Scientist: A tryptophan on one of the target's helices sits at the centre of this site. The target is a nucleolar protein NOP52 variant from Hypocreales, possibly just one domain: MAATALPFIRNLASSNSKLRTQSISTLESYLSTRQTLPRDEAQKLWTGLFYALWMSDRARAQQHLADRIASLAPPDAGLESWYASFWEVISRQWSSIDALRLDKFLLLVRRLLAAQVRWAVRSGEFGLVAGVLKC

The starting binder is a nanobody: QVQLQESGGGLVQAGGSLRLSCAASGRASSVNHMAWFRQTPGKEREFVAAIAWRSRGTLYADSVKGRLTISRGNAKNTVSLQMNVLKPDDTAVYYCAAFTHSDDDYVYYWGQGTQVTVSS

The two are predicted to dock like this:
Amino acid sequence: MAATALPFIRNLASSNSKLRTQSISTLESYLSTRQTLPRDEAQKLWTGLFYALWMSDRARAQQHLADRIASLAPPDAGLESWYASFWEVISRQWSSIDALRLDKFLLLVRRLLAAQVRWAVRSGEFGLVAGVLKC
Amino acid sequence: QVQLQESGGGLVQAGGSLRLSCAASGRASSVNHMAWFRQTPGKEREFVAAIAWRSRGTLYADSVKGRLTISRGNAKNTVSLQMNVLKPDDTAVYYCAAFTHSDDDYVYYWGQGTQVTVSS
Repeated sequence: MAATALPFIRNLASSNSKLRTQSISTLESYLSTRQTLPRDEAQKLWTGLFYALWMSDRARAQQHLADRIASLAPPDAGLESWYASFWEVISRQWSSIDALRLDKFLLLVRRLLAAQVRWAVRSGEFGLVAGVLKC
Repeated sequence: QVQLQESGGGLVQAGGSLRLSCAASGRASSVNHMAWFRQTPGKEREFVAAIAWRSRGTLYADSVKGRLTISRGNAKNTVSLQMNVLKPDDTAVYYCAAFTHSDDDYVYYWGQGTQVTVSS
């Protein structure tokens, strides 16, 4: 329930690196225990992460932040909701990405797709990525 | 050292419109984006909308998309928030913010806020 109180958006865009690290670590711990991840909760989390990445624009911080976000995942039982929500949010908000922000979002997209493919391979269920490819 | 002053808040009936404005002064030339946040008592500040300064790209919270529009104002170093089809849930103090470079890092500078009240 507390995930919808998105204070980490401000902290992820903060110049204070300790606050940025703490917010990501808090979310990482939260996700690590979520065997059930409702779709609308996952959408709110991805929406907040999208805002945080959009608002960050230091070159080194942008690449590091995108890599950290790409590594976030719940246990396998929650991954379908996690990945589906990512694609919904990224497509809905894609027009917000200007040229200065494009590279970090492309990095995020490539990393999330690779993670989803690795999940499909280890689970033997290639249908888990079929919807993304039809687009 | 960016100073922000909001204006345009007030009381409006549900379904009505309001236009907020925010003027930036000081070292506004390094602004990356400007944004509006809002806060109701007992809750944390909530992102509303942002506009990238160079590209004019915009970003909106889902709860306001299609009803609120952020834009660069006519006056230099201003941003506006056009608020249409207002709902009682939009009642809040609205804060203007500028995300700008200071030394080697980026920080938000905040205005004092302007109250928007939407009556049913």

Colleague: That is the target's Trp54. Numbering runs sequentially along each chain, not by an antibody scheme. All structures and outcomes here are computed predictions, not assay results.

Scientist: The first step swaps the binder's histidine 33 to threonine and phenylalanine 99 to alanine. His33, in CDR1, rests on the target's Trp54 and Met55; Phe99, in CDR3, grazes Ala13, Met55 and Asp57. Does this help or harm predicted binding?

Colleague: It harms it greatly, and no reliable pose emerges. Removing both rings may leave the target's Met55 poorly covered.

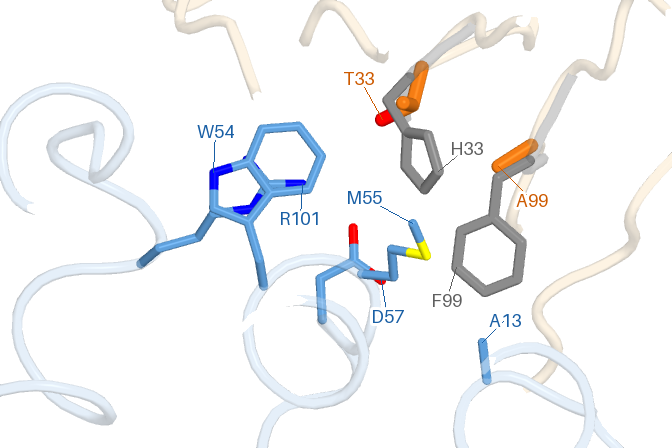
Histidine 33 to threonine and phenylalanine 99 to alanine on the earlier pose near Trp54 and Met55, with old side chains gray, new ones orange and target residues blue. Here and below, any dashes link polar atoms that lie close in one sampled model; a bond that most other predictions lack is treated as absent in the text.

Scientist: Take leucine 59 to phenylalanine and aspartate 104 to tyrosine. Leu59, in CDR2, nestles against the target's Phe50, Tyr51, Trp54 and Ser96; Asp104 skims its Arg58. Is that likely to be harmful?

Colleague: Yes, likely very harmful, with no dependable pose. A rigid ring may not fit among those aromatics, though either swap could be responsible.

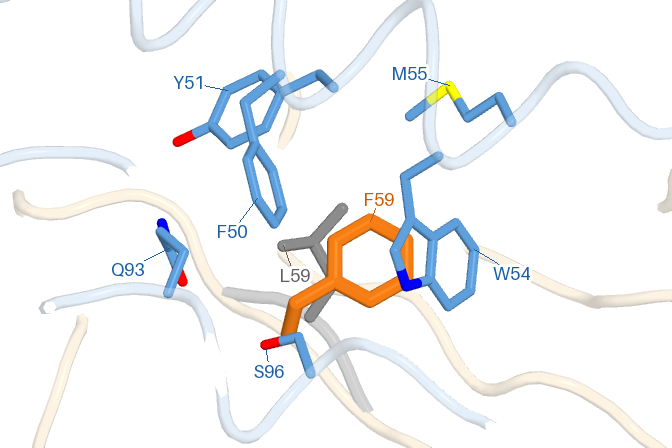
Leucine 59 to phenylalanine on the earlier pose, near the target's Phe50, Tyr51 and Trp54.

Scientist: With histidine 33 to arginine and leucine 59 to tyrosine, both replacing neighbours of the target's Trp54, is binding predicted to be tighter?

Colleague: No, far weaker, and the complex is unresolved. Both grow larger, and arginine may also be repelled by the target's Arg101.

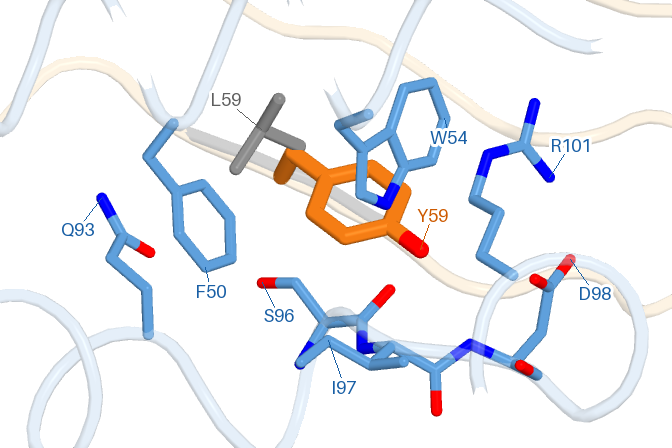
Leucine 59 to tyrosine on the earlier pose, near the target's Phe50 and Trp54.

Scientist: Consider threonine 58 to tyrosine and phenylalanine 99 to tyrosine. Thr58 hydrogen-bonds through its backbone to the target's Ser96, while Phe99 makes only glancing contacts. A better or worse predicted binder?

Colleague: Neither; it stays comparable, and the starting design remains the running best. Tyr99 leans on the target's Asp57, but the bond to Ser96 and a salt bridge to Arg10 disappear. Gains and losses may cancel.

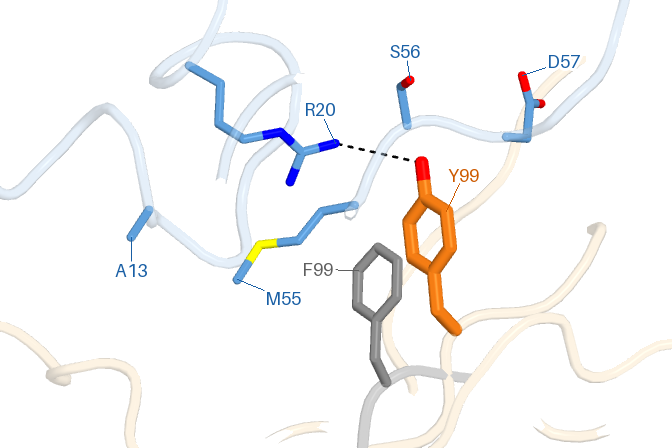
Phenylalanine 99 to tyrosine, near the target's Met55 and Asp57.

Scientist: Do leucine 59 to lysine and aspartate 105 to threonine help or harm? Leu59 has its aromatic niche, and Asp105 touches the target's Ser15 and pairs with its Arg58.

Colleague: They harm predicted binding severely, leaving no trustworthy pose. Plausibly, burying a charge while removing a salt bridge is costly.

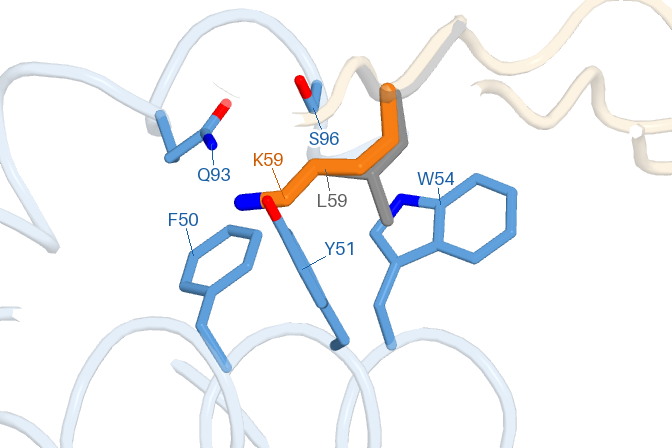
Leucine 59 to lysine on the earlier pose, near the target's Phe50, Tyr51 and Trp54.

Scientist: Are arginine 54 to tyrosine and aspartate 105 to glycine likely harmful? The binder's Arg54 brushes the target's Leu100, and Asp105 holds that salt bridge.

Colleague: Yes, likely harmful. The binder docks differently, with Tyr54 on the target's Ser91 and Gly105 just reaching Arg39 and Glu80. Losing the charge pair may loosen the original orientation.

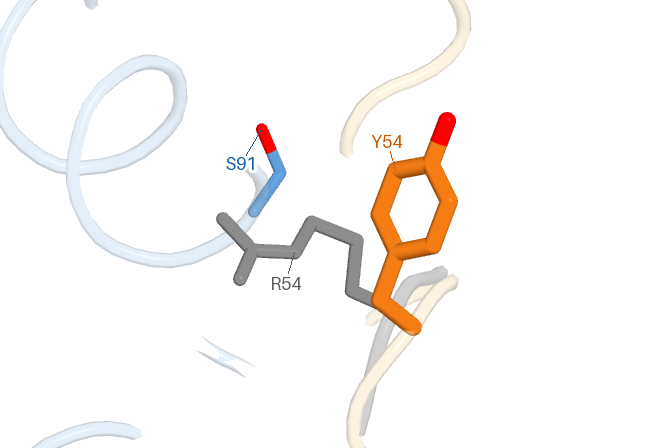
Arginine 54 to tyrosine beside the target's Ser91, with the old binder laid onto the new pose.

Scientist: In CDR2, Ala50 lies against the target's Trp54 and Ser55 hydrogen-bonds to its Asp98. Do alanine 50 to tyrosine and serine 55 to valine tighten modelled binding?

Colleague: No, they weaken it sharply, and no pose is convincing. Tyrosine probably crowds the tryptophan, and valine has no hydroxyl for the aspartate.

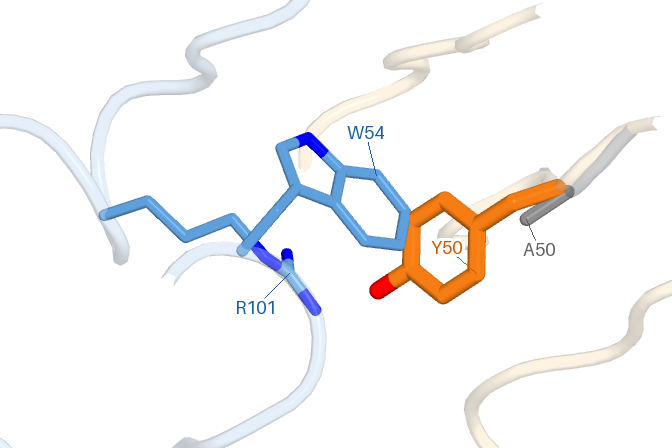
Alanine 50 to tyrosine on the earlier pose, near the target's Trp54 and Arg101.

Scientist: And alanine 52 to leucine with arginine 54 to lysine? Ala52 also meets the target's Trp54, while Arg54 hardly reaches its Leu100. Better or worse?

Colleague: A much worse predicted binder, without a settled pose. Lysine keeps the charge, so I suspect leucine's bulk.

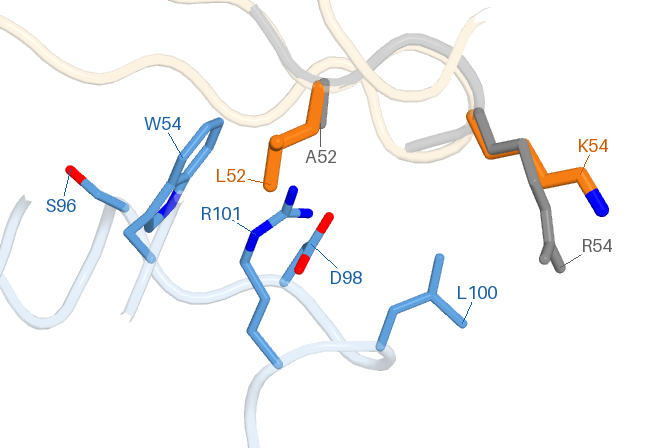
Alanine 52 to leucine and arginine 54 to lysine on the earlier pose, near the target's Trp54 and Leu100.

Scientist: Do histidine 33 to asparagine and histidine 101 to proline help or harm? His33 covers the target's Trp54 and Met55; His101 has no lasting contact.

Colleague: They help predicted binding, and this becomes the running best. Asn33 hydrogen-bonds to the target's Asp57, Arg101 and Met55 backbone, and Pro101 rests on its Arg58. An amide both donates and accepts hydrogen bonds, which may suit those opposite charges, though proline could also contribute by stiffening CDR3.

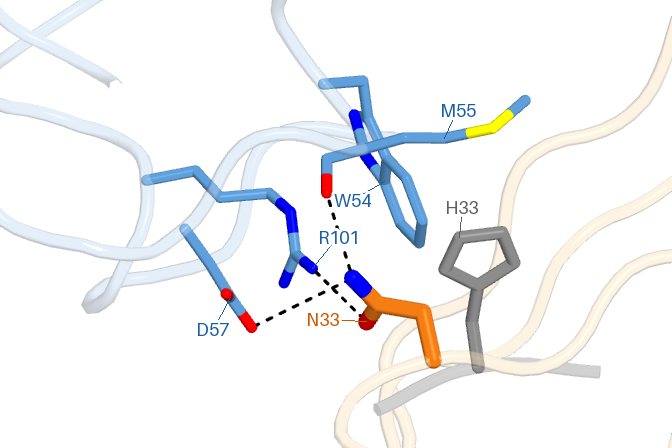
Histidine 33 to asparagine, near the target's Met55, Asp57 and Arg101.

Scientist: From there, are alanine 35 to tyrosine and serine 102 to threonine likely harmful? Ala35 has no steady partner, and Ser102 grazes the target's Arg58.

Colleague: Yes, likely very harmful; the pose becomes uncertain. Such sparse contacts don't explain why.

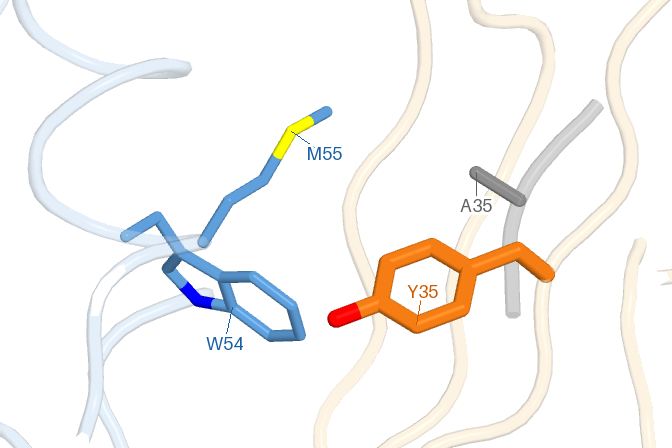
Alanine 35 to tyrosine, near the target's Trp54 and Met55.

Scientist: Do asparagine 33 to leucine and alanine 52 to glycine tighten predicted binding? Asn33 makes those hydrogen bonds, and Ala52 now only skims the target's Trp54, Asp98 and Arg101.

Colleague: No, it is far weaker, with no credible pose. Leucine cannot supply those bonds, and glycine may loosen CDR2.

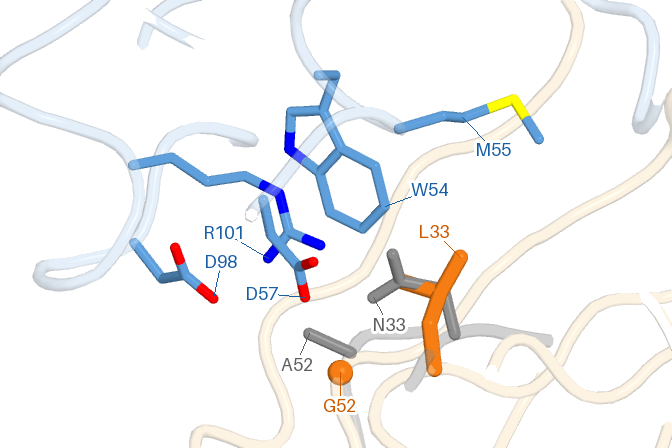
Asparagine 33 to leucine and alanine 52 to glycine, near the target's Trp54, Asp57 and Arg101.

Scientist: What about isoleucine 51 to glycine and glycine 57 to leucine? Both brush the target's Trp54, and Gly57 also its Asp98. Better or worse?

Colleague: Much worse in the prediction, again without a reliable pose. Isoleucine may brace CDR2, and leucine may crowd the aspartate.

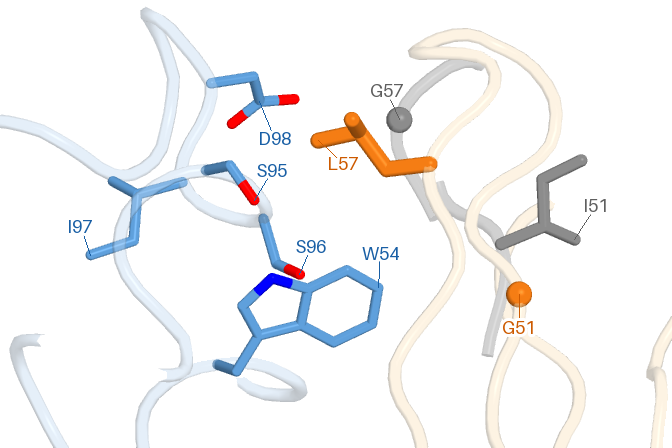
Glycine 57 to leucine and isoleucine 51 to glycine, near the target's Trp54 and Asp98.

Scientist: Do tyrosine 106 to phenylalanine and tyrosine 108 to phenylalanine help or harm? Tyr106 lies along the target's Ser56 to Arg58 loop and Ala61, hydrogen-bonding to Asp57 and the loop's backbone. Tyr108 rests on its Ala13 and Ser14.

Colleague: They harm predicted binding. Phe106 sits on the target's Met55 and Ser56 without those bonds, and Phe108 only grazes Ser15 and Arg20. The hydroxyls probably helped position CDR3.

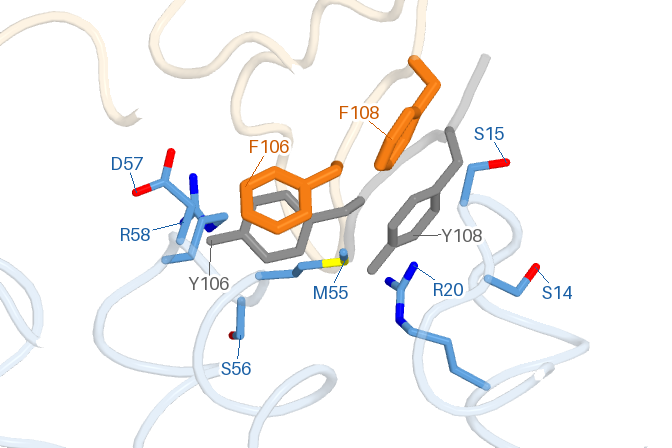
Tyrosines 106 and 108 to phenylalanine, near the target's Ser15, Ser56 and Asp57.

Scientist: Are serine 55 to phenylalanine and leucine 59 to phenylalanine likely harmful? Ser55 still bonds to the target's Asp98, and Leu59 occupies the aromatic niche.

Colleague: Yes, likely very harmful, with no clear pose. Every replacement at either position has fared badly, though none came alone. Size and lost hydrogen bonding are plausible causes here.

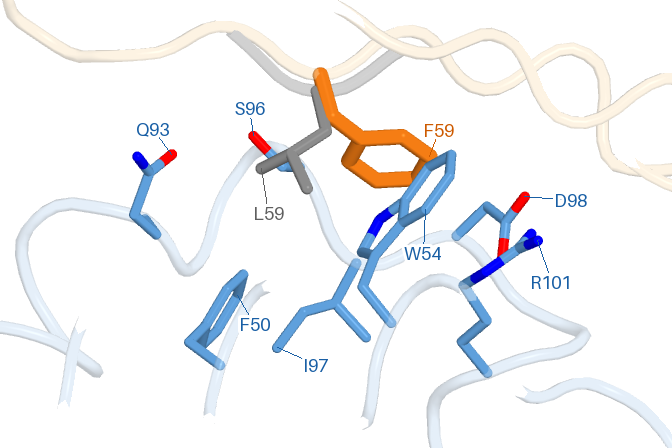
Leucine 59 to phenylalanine on the earlier pose, near the target's Phe50 and Trp54.

Scientist: Do glycine 57 to serine and phenylalanine 99 to threonine tighten modelled binding? Gly57 skims the target's Trp54 and Asp98, and Phe99 now presses on its Met55.

Colleague: Yes, and both carry into a new running best. Ser57 hydrogen-bonds to the target's Ser96 backbone and touches Asp98. Thr99 keeps contact with Met55 and bonds to its backbone. Small hydroxyl side chains seem to reach backbone partners without crowding, though the credit can't be divided.

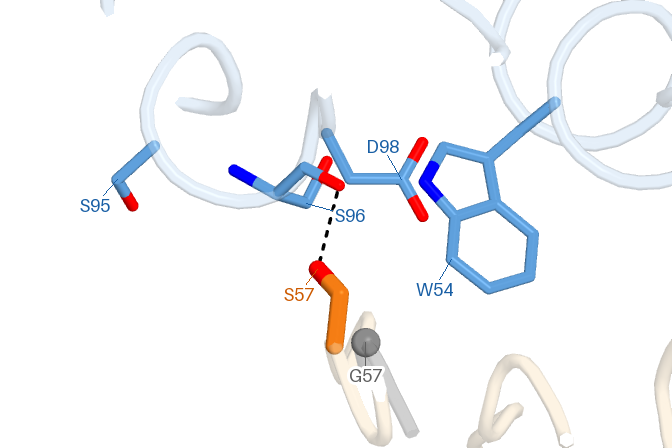
Glycine 57 to serine, near the target's Ser96 and Asp98.

Scientist: Next come alanine 35 to tyrosine and tyrosine 106 to glutamate. Ala35 now touches the target's Met55. Tyr106 lies on its Arg20, Ser56 and Leu65, with backbone-mediated bonds to Leu12 and Arg20. Better or worse?

Colleague: A better predicted binder, and the new running best. Tyr35 covers the target's Trp54 and Met55, while Glu106 forms a salt bridge with Arg20 and touches Asp57. Tyr35 fared badly earlier, so context matters: perhaps the smaller Thr99 makes room, or the accompanying swap makes the difference.

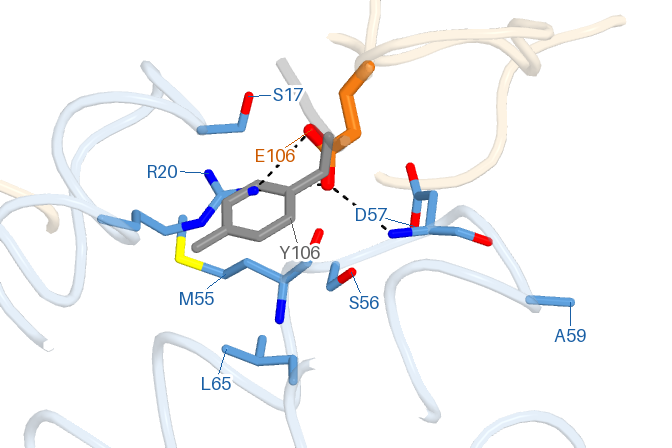
Tyrosine 106 to glutamate, near the target's Arg20 and Asp57.

Scientist: Do asparagine 33 to glutamate and threonine 58 to serine help or harm? Asn33 touches the target's Trp54 and bonds to Asp57 and Arg101; Thr58's backbone bonds to its Ser96.

Colleague: Neither, really, in the prediction, so the running best stands. Glu33 gains a salt bridge with the target's Arg101 but sits near the like-charged Asp57, which probably offsets it. Ser58 keeps the backbone bond.

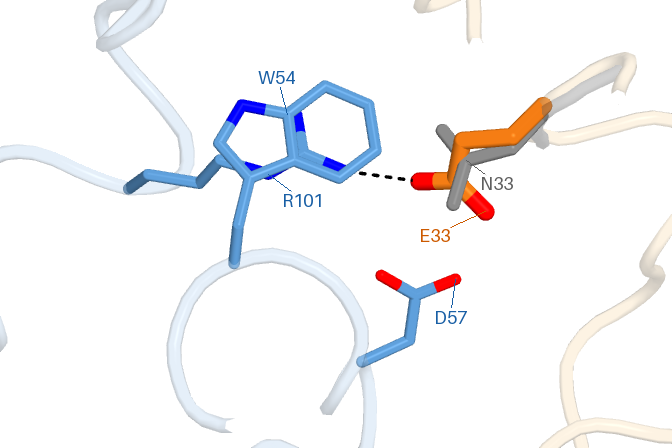
Asparagine 33 to glutamate, near the target's Asp57 and Arg101.

Scientist: Which design is best overall?

Colleague: The one carrying Asn33, Tyr35, Ser57, Thr99, Pro101 and Glu106. It is predicted to bind far better than the start, with a confidently modelled interface: QVQLQESGGGLVQAGGSLRLSCAASGRASSVNNMYWFRQTPGKEREFVAAIAWRSRSTLYADSVKGRLTISRGNAKNTVSLQMNVLKPDDTAVYYCAATTPSDDDEVYYWGQGTQVTVSS

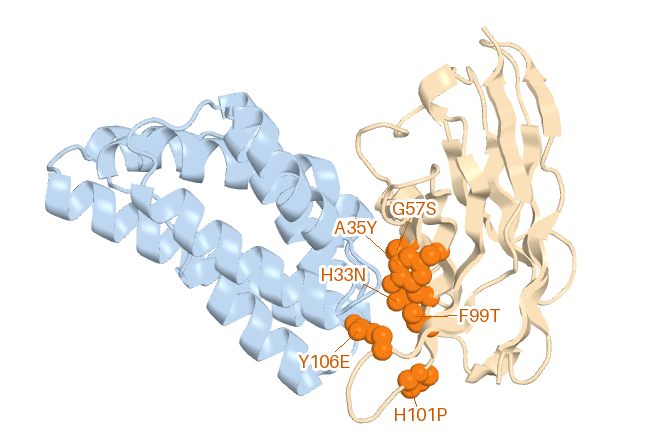
The final complex, with the target pale blue, the binder pale orange and changed side chains as orange spheres.

Scientist: What does this target want from a binder?

Colleague: The predictions favor a close hydrophobic fit around the target's Phe50, Tyr51, Trp54 and Met55. The binder supplies small alanines at 50 and 52, leucine at 59, framework Phe47 and, in the right setting, tyrosine at 35.

Around that core, they favor matched polar groups: asparagine at 33 between the target's Asp57 and Arg101, serines at 55 and 57 beside its Asp98, a backbone bond from 58 to its Ser96, and glutamate at 106 facing its Arg20.

They disfavor bulk at binder positions 50, 52 and 57, rings or positive charge at 59, loss of Asp105, and purely hydrophobic side chains at 33, 55 or 106. Since swaps always came in pairs, each single-position preference remains an inference.